# Reshaping a nanobody against a stress-response A/B barrel protein

Our target is a stress-response A/B barrel domain-containing protein from Actinomycetes.

Target sequence: MIFHINRLTPKANLGDEQVEACLDLLREVGETCPAVKSYVVGPHPVEGFAYGAVFVIEDLDGYYEYLNHPAHLRLELEGIGLLARFEAFDLTDSDDPEIKAKIEQVQARHFAEHPEIAALVAQAASFTRPGGEG

Starting nanobody, numbered sequentially: QVQLQESGGGSVQAGGSLTLSCAASGYTNKFNIIGWFRQAPGKENEGVAAIILSDDYATYADSVKGRFTISRDNAKDTVYLRMNSLKPEDTAIYYCASIRLDGSRSVPYAYWGQGTQVTVSS

Here is the predicted structure of the unmutated complex.
């Protein structure tokens, strides 16, 4: 099992309706992607983050399907620009000593296959600079 | 401190060829992906090609498939973009970028070069 965990804070200038639309992008992934076995989207009141999401995925094939699912692509294309802060990480019960590198390879393929998303992410990485607040 | 330096830009006539190079300096063995991006005047940054350093898996934007080839020197931290059958619409500043992933974080870090101009005349 791979537990894909997201932490996020929407930009301060967004109204409540826009924030809810951002969370609905995450919920649409959970509702529509067959590789997601279960999911949670809700408050994450930890310093620097307002919300969190957990997606439960069976394996690396499911992880690749999740990343490339149309709902997830929409989340990336429409959601990245709405965030002041974002962090994601994985937990796993895999005994494979190479699991971290294999997860990284799946992620690398996703970005390499979607240059428009890679460009958005590369530009967005600059909003985590000192002027980006954390 | 990681630095990326592009070279090999210039002017060619339509149908010509150029090869761009992206050299890493400072420290480079943490890179997962090297990508080529371009920005034409008045346009947004566009992804052109990318190569995954662990297995040399390469991808291309549809507009350049069959004309451009990304590759790297396995013994050096140098990535190449061979551009054939160049068109006036390929005119842009070309940037290489390193996109690094951390397996404990899914959000990539990006490091950019300064860019090299490619001009294709009719």
């Amino acid at each position: 099992m791979i537990f894909h965990i997201n932490r996020l804070t929407p930009k301060a200038n967004l109204g409540d309706e826009q924030v809810e639309a951002c969370l609905d992008l995450l919920r649409e992934v959970g509702e529509t992607c067959p590789a997601v076995k279960s999911y949670v989207v809700g408050p994450h009141p930890v310093e620097g983050f307002a919300y969190g999401a957990v997606f439960v995925i069976e394996d690396l094939d499911g992880y690749y399907e999740y990343l490339n699912h149309p709902a997830h692509l929409r989340l990336e294309l429409e959601g990245i620009g709405l965030l002041a802060r974002f962090e994601a990480f994985d937990l796993t019960d895999s005994d494979d000593p190479e699991i971290k590198a294999k997860i990284e390879q799946v992620q690398a393929r996703h970005f390499a296959e979607h240059p428009e998303i890679a460009a958005l992410v590369a530009q967005a990485a600059s909003f985590t600079r000192p002027g980006g607040e954390g | 401190q990681v630095q990326l330096q592009e070279s090999g830009g210039g002017s060619v006539q339509a149908g010509g060829s150029l090869t761009l190079s992206c050299a890493a300096s400072g420290y480079t063995n943490k890179f997962n992906i090297i990508g080529w991006f371009r920005q034409a005047p008045g346009k947004e940054n566009e992804g052109v090609a990318a190569i995954i350093l662990s297995d040399d898996y390469a991808t291309y934007a549809d507009s350049v498939k069959g004309r451009f080839t990304i590759s790297r020197d396995n013994a050096k931290d140098t990535v190449y973009l061979r551009m054939n059958s160049l068109k006036p619409e390929d005119t842009a500043i070309y940037y290489c970028a390193s996109i690094r992933l951390d397996g404990s974080r899914s959000v990539p870090y990006a490091y950019w070069g300064q860019g090299t101009q490619v001009t294709v005349s009719s």

Every structure and binding effect here is a computed prediction, not an experimental finding.

## 1. Position 110

We begin by swapping the nanobody's alanine 110 to tryptophan, in CDR3, where the alanine rests against target Ala122. This is predicted to be binding-neutral, so the starting design remains the reference, our best so far. The ring reaches target Ala118 as well as Ala122, but extra contact apparently need not pay.

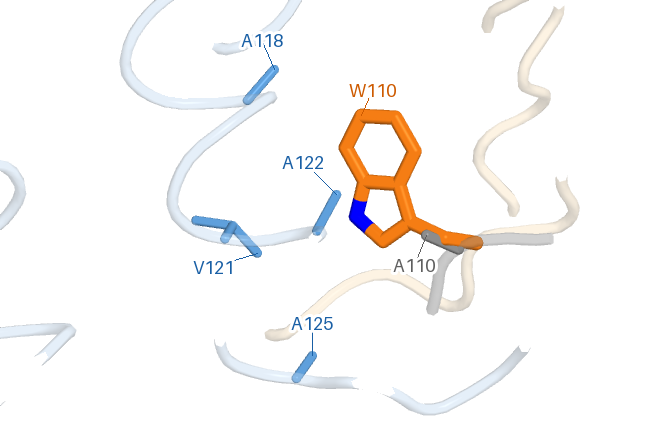
Alanine 110 (gray) to tryptophan (orange), with target Ala118, Val121, Ala122 and Ala125 in blue. The close-ups each come from a single predicted structure, whose polar contacts are dashed; a bond that most other predictions lack is treated as absent in the text.

## 2. Position 99

Next comes isoleucine 99 to proline, at a CDR3 residue that grazes target Ala118. Due to this swap, the modelled interaction is undermined, and no reliable pose emerges. Proline restricts the backbone and lacks an amide hydrogen, so it may distort the base of the loop.

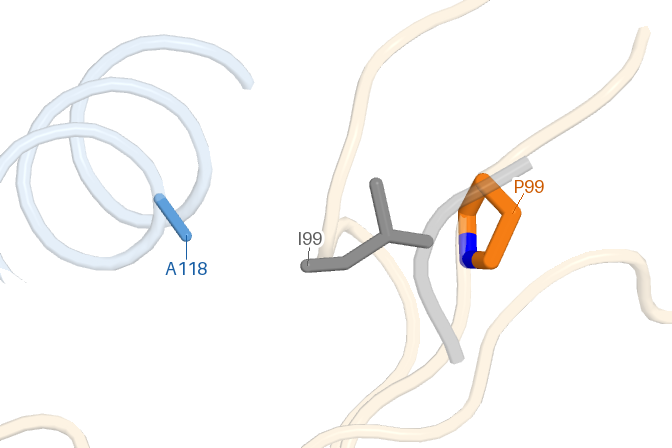
Isoleucine 99 to proline, overlaid on the reference pose, beside target Ala118.

## 3. Positions 33, 52, 54 and 57

Here we take isoleucine 33 to tryptophan in CDR1, plus isoleucine 52 to tryptophan, serine 54 to histidine and tyrosine 57 to asparagine in CDR2. Both isoleucines contact target Ala108, and Ile52 also meets Arg109 and Ala112 on that helix. The serine hydrogen-bonds to target Gln105, the tyrosine to Glu113.

Given these swaps, the variant is expected to fall short of the reference. Its placement is uncertain. Two tryptophans may crowd the helix, though we cannot blame any single swap.

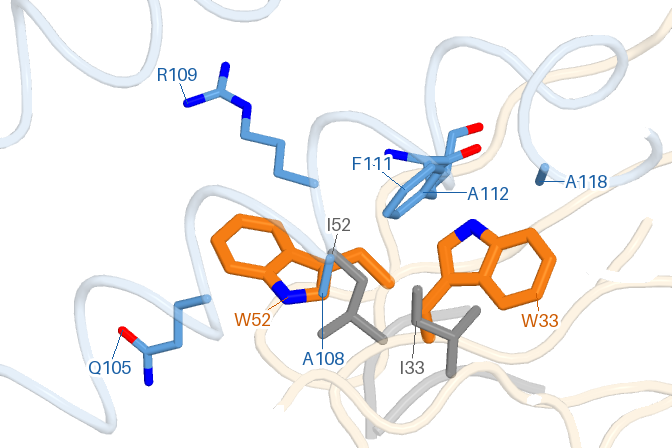
Isoleucines 33 and 52 to tryptophan, near target Ala108, Arg109 and Ala112.

## 4. Positions 54 and 108

Now try serine 54 to proline with proline 108 to valine. The serine hydrogen-bonds to target Gln105, and the CDR3 proline nestles against target Phe111 and Val121. My guess from the modelling is that the pair weakens binding. There is no dependable pose, but adding or removing a proline could reshape either loop.

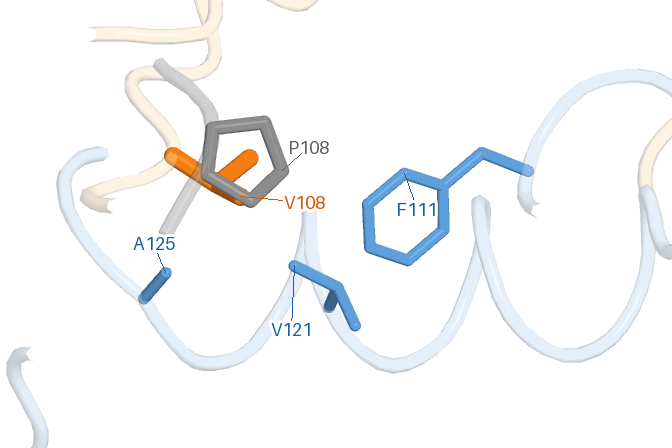
Proline 108 to valine, near target Phe111, Val121 and Ala125.

## 5. Position 103

Consider glycine 103 to arginine, where the CDR3 backbone hydrogen-bonds to target Glu104. This swap is a predicted gain for binding, and the variant becomes the reference. Arg103 lies along target Lys100 and Glu104, forming a salt bridge with the glutamate. That charge pairing probably outweighs the lost hydrogen bond between binder Ser54 and target Gln105.

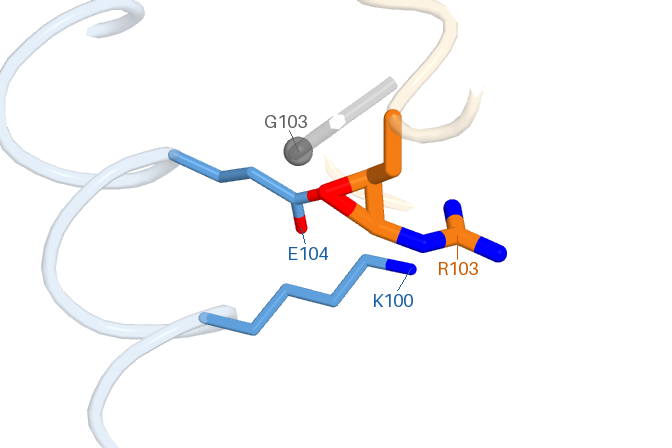
Glycine 103 to arginine, with target Lys100 and Glu104.

## 6. Position 99

We swap isoleucine 99 to phenylalanine, at a side chain now resting on target Ala118. Due to this swap, the computed interaction is reinforced, and we carry it forward.

The ring covers target Ala118 and Ala119, and the pose shifts. Binder Phe37 gains target Pro115, and binder Val107 gains target Val121 and Ala125, while Arg103 stops lying against target Glu104 and Ala110 leaves target Ala122. Small alanines plausibly offer a good seat for a flat ring.

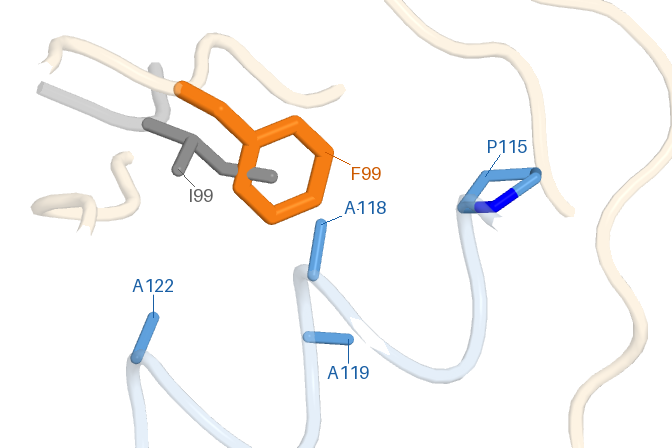
Isoleucine 99 to phenylalanine, with target Pro115, Ala118, Ala119 and Ala122.

## 7. Position 99

What about phenylalanine 99 to methionine, replacing the ring on target Ala118 and Ala119? Given this swap, the variant is expected to fall far short of the reference. Methionine meets target Val121 instead, the pose moves, and binder Ser106 loses hydrogen bonds to target Asp90 and Gln107, although some earlier contacts return. Being hydrophobic seems insufficient here; shape probably matters.

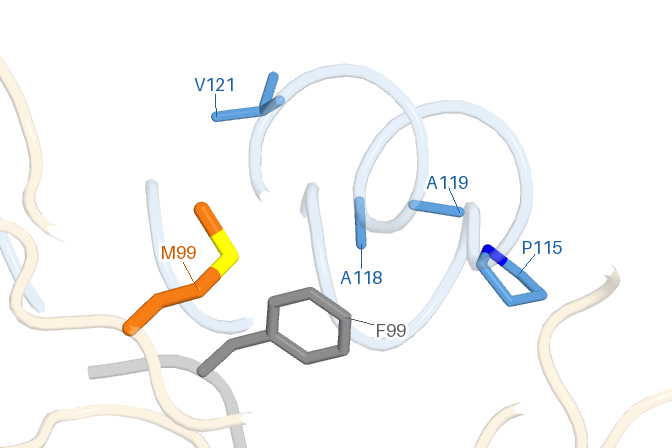
Phenylalanine 99 to methionine, with target Ala118, Ala119 and Val121.

## 8. Positions 52 and 99

This variant combines isoleucine 52 to proline and phenylalanine 99 to glutamate. The isoleucine contacts target Ala108, Arg109 and Ala112; the ring covers target Ala118 and Ala119. My guess is that these swaps greatly weaken binding. The model offers no trustworthy arrangement. A charge facing alanines could be costly, as could a proline in CDR2.

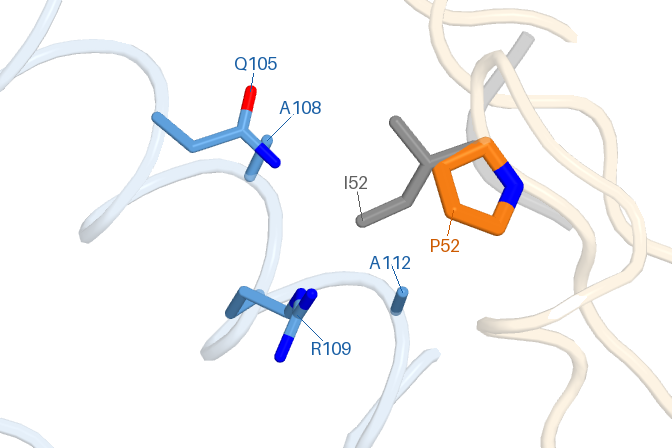
Isoleucine 52 to proline, overlaid on the reference pose, near target Ala108, Arg109 and Ala112.

## 9. Positions 33, 55, 59 and 105

Take isoleucine 33 to leucine, aspartate 55 to arginine, threonine 59 to asparagine and arginine 105 to lysine. Ile33 sits on target Ala108, Phe111 and Ala112, and Asp55 forms a salt bridge with target Arg109. Thr59 hydrogen-bonds to the backbone of target Ala112, while Arg105 only brushes target Glu87, Ala88 and Gln107.

The set is a large predicted loss for binding, with no settled pose. I suspect the positive charge introduced opposite target Arg109, but it is not tested alone.

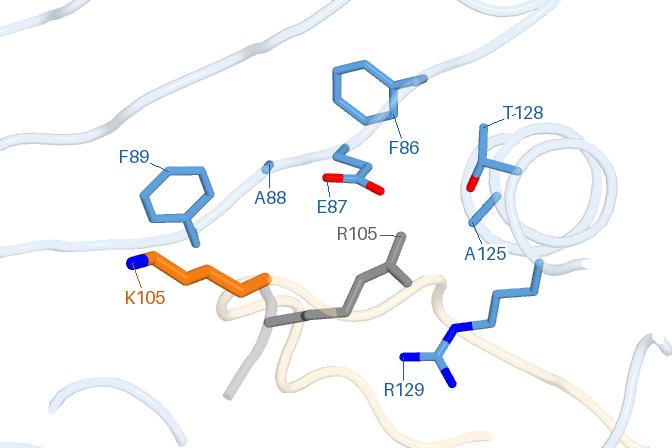
Arginine 105 to lysine, overlaid on the reference pose, near target Glu87, Ala88 and Arg129.

## 10. Positions 55 and 102

Now we pair aspartate 55 to arginine with aspartate 102 to asparagine. The first aspartate bridges to target Arg109; the second skims target Glu104 and Arg129. Due to these swaps, the predicted interaction is severely undermined, and the pose is again unresolved. Repulsion at position 55 would fit both variants carrying that arginine, though Asn102 may contribute.

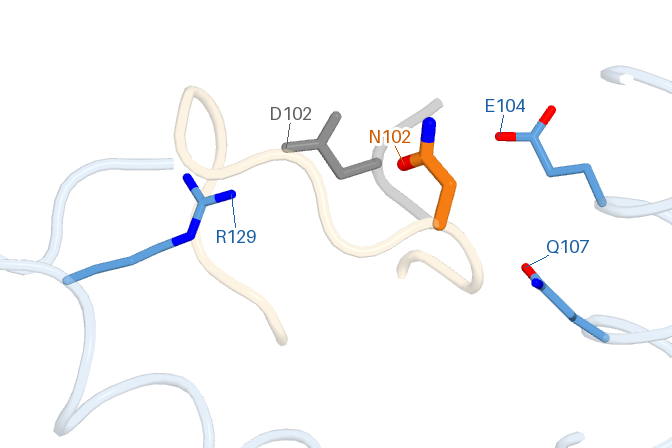
Aspartate 102 to asparagine, overlaid on the reference pose, near target Glu104, Gln107 and Arg129.

## 11. Positions 31 and 99

Next are phenylalanine 31 to serine and phenylalanine 99 to isoleucine. The first ring, in CDR1, lightly touches target Glu104 and Gln105; the second covers target Ala118 and Ala119. Given these swaps, the variant is expected to bind far less well than the reference.

Ser31 just reaches target Glu104, Ile99 hardly meets target Ala118, and binder Phe37 loses target Pro115. Undoing the earlier gain at 99 probably explains part of this; the serine's share is unknown.

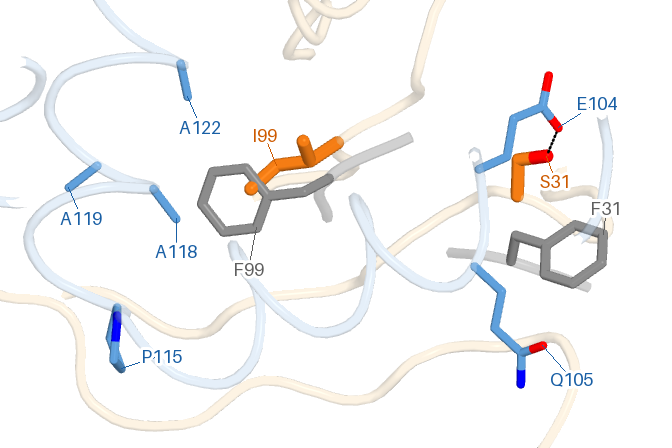
Phenylalanine 99 to isoleucine and phenylalanine 31 to serine, with target Glu104, Gln105, Ala118 and Ala119.

## 12. Position 33

We turn to isoleucine 33 to histidine, facing target Ala108, Phe111 and Ala112. My guess from the model is that this weakens binding sharply. Histidine makes only glancing contact with target Ala108 and Phe111, and the pose shifts, taking binder Phe99 off target Ala119. A polar ring likely suits this nonpolar patch poorly.

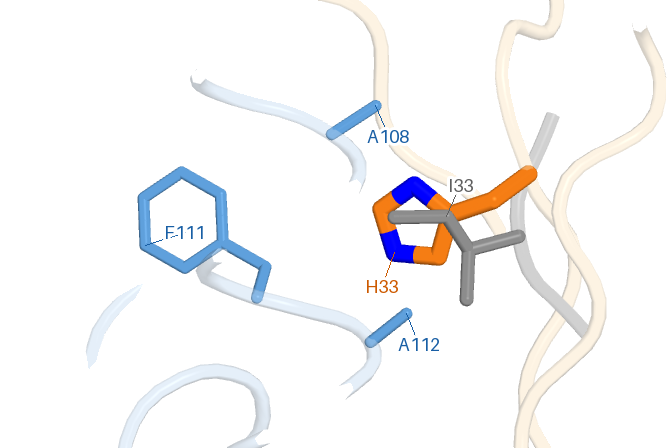
Isoleucine 33 to histidine, with target Ala108, Phe111 and Ala112.

## 13. Positions 30 and 109

Here we have lysine 30 to serine and tyrosine 109 to serine. The CDR1 lysine has no lasting target contact, and the CDR3 tyrosine leans on target Arg129. The pair is a predicted gain for binding, giving us a new reference. Ser30 also makes no stable contact, Ser109 grazes target Ala122, and binder Val107 loses target Ala88. These contacts do not explain the improvement.

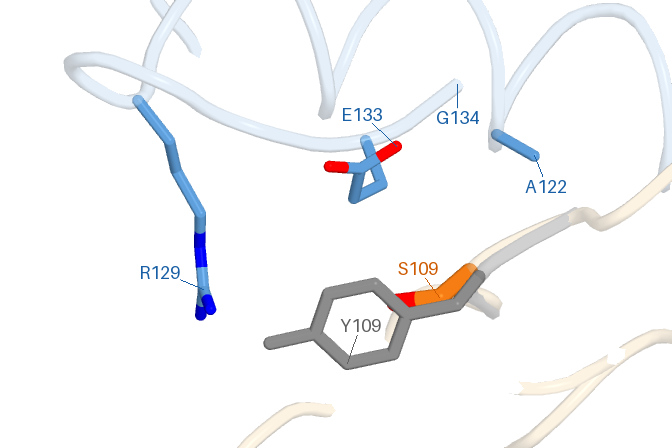
Tyrosine 109 to serine, near target Ala122 and Arg129.

## 14. Position 106

Consider serine 106 to glycine. This CDR3 serine makes a backbone hydrogen bond with Ala88 on a target strand, and also hydrogen-bonds to target Asp90 and Gln107. With this swap, the modelled interaction is essentially undisturbed in strength, and the reference stays. Glycine only skims target Gln107 and Phe111, so the serine's bonds seem to bring little net benefit.

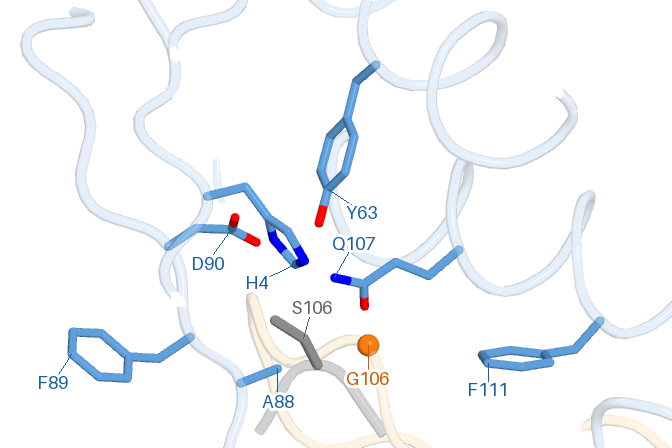
Serine 106 to glycine, with target Ala88, Asp90, Gln107 and Phe111.

## 15. Positions 52, 57, 103 and 109

This variant takes isoleucine 52 to glutamate, tyrosine 57 to aspartate, arginine 103 to glutamate and serine 109 to arginine. Ile52 meets target Ala108, Arg109 and Ala112, and Tyr57 lies against target Arg109 and Glu113. Arg103 contacts target Lys100, while Ser109 brushes target Ala122.

Given these swaps, the variant is expected to trail far behind the reference. No convincing pose appears. Lost packing and acids near target Glu104 and Glu113 are plausible causes that we cannot separate.

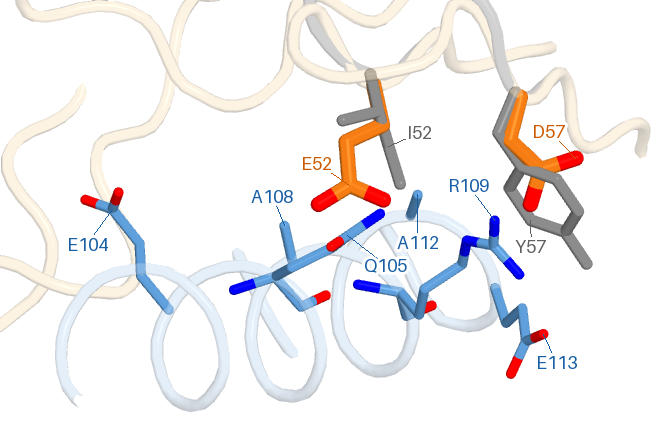
Isoleucine 52 to glutamate and tyrosine 57 to aspartate, overlaid on the reference pose, near target Ala108, Arg109, Ala112 and Glu113.

## 16. Positions 29, 105, 106 and 109

We now combine asparagine 29 to aspartate, arginine 105 to isoleucine, serine 106 to glycine and serine 109 to isoleucine. Asn29 has no regular target partner, and Arg105 sits against the like-charged target Arg129. Ser106 hydrogen-bonds to target Ala88, Asp90 and Gln107; Ser109 grazes target Ala122. My guess from the modelling is that the set strengthens binding, and it becomes the reference.

Ile105 rests on target Glu87 and takes over the backbone bond to target Ala88. Asp29, Gly106 and Ile109 touch little or nothing. Binder Phe31 replaces Leu101 on target Gln107, Ala108 and Phe111. Relieved repulsion and repacking may both help, but no swap earns the credit alone.

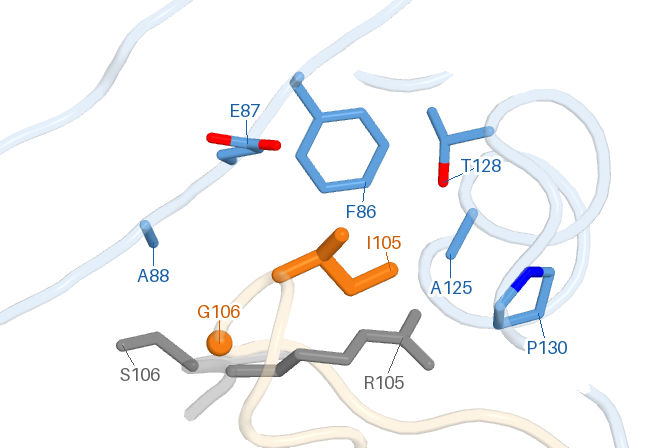
Arginine 105 to isoleucine and serine 106 to glycine, with the earlier binder overlaid on the new pose, near target Phe86, Glu87 and Ala88.

## What the target wants

That last variant is our best, predicted to bind far better than the start, with a confidently modelled interface. It carries Asp29, Ser30, Phe99, Arg103, Ile105, Gly106 and Ile109.

Final sequence: QVQLQESGGGSVQAGGSLTLSCAASGYTDSFNIIGWFRQAPGKENEGVAAIILSDDYATYADSVKGRFTISRDNAKDTVYLRMNSLKPEDTAIYYCASFRLDRSIGVPIAYWGQGTQVTVSS

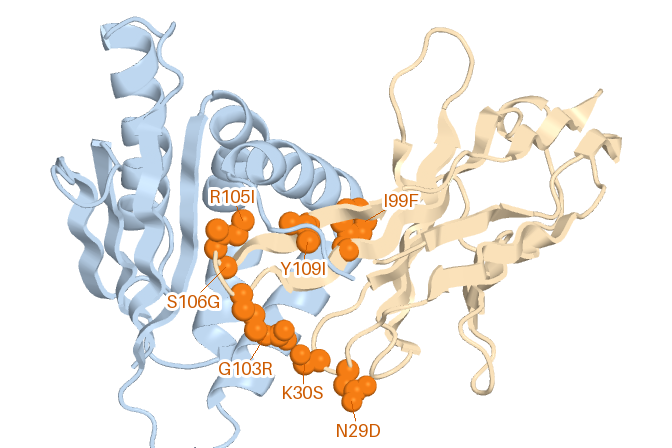
The final complex, with the target pale blue, the binder pale orange and side chains differing from the start as orange spheres.

The predictions favor nonpolar cover for the target's alanine-rich helical surface. Binder Phe31, Ile33 and Ile52 gather around target Ala108, Phe111 and Ala112, while Phe99 covers target Ala118, Ala119 and Ala122. Binder Val107 and Pro108 meet target Val121. Single swaps best support an aromatic ring at 99 and a nonpolar side chain at 33.

Around this core, the models favor complementary partners: Arg103 for target Glu104, Asp55 for target Arg109, Tyr57 for target Glu113, and a backbone bond to target Ala88. They disfavor histidine at 33, methionine or proline at 99 and, less certainly, positive charges facing target Arg109 or Arg129.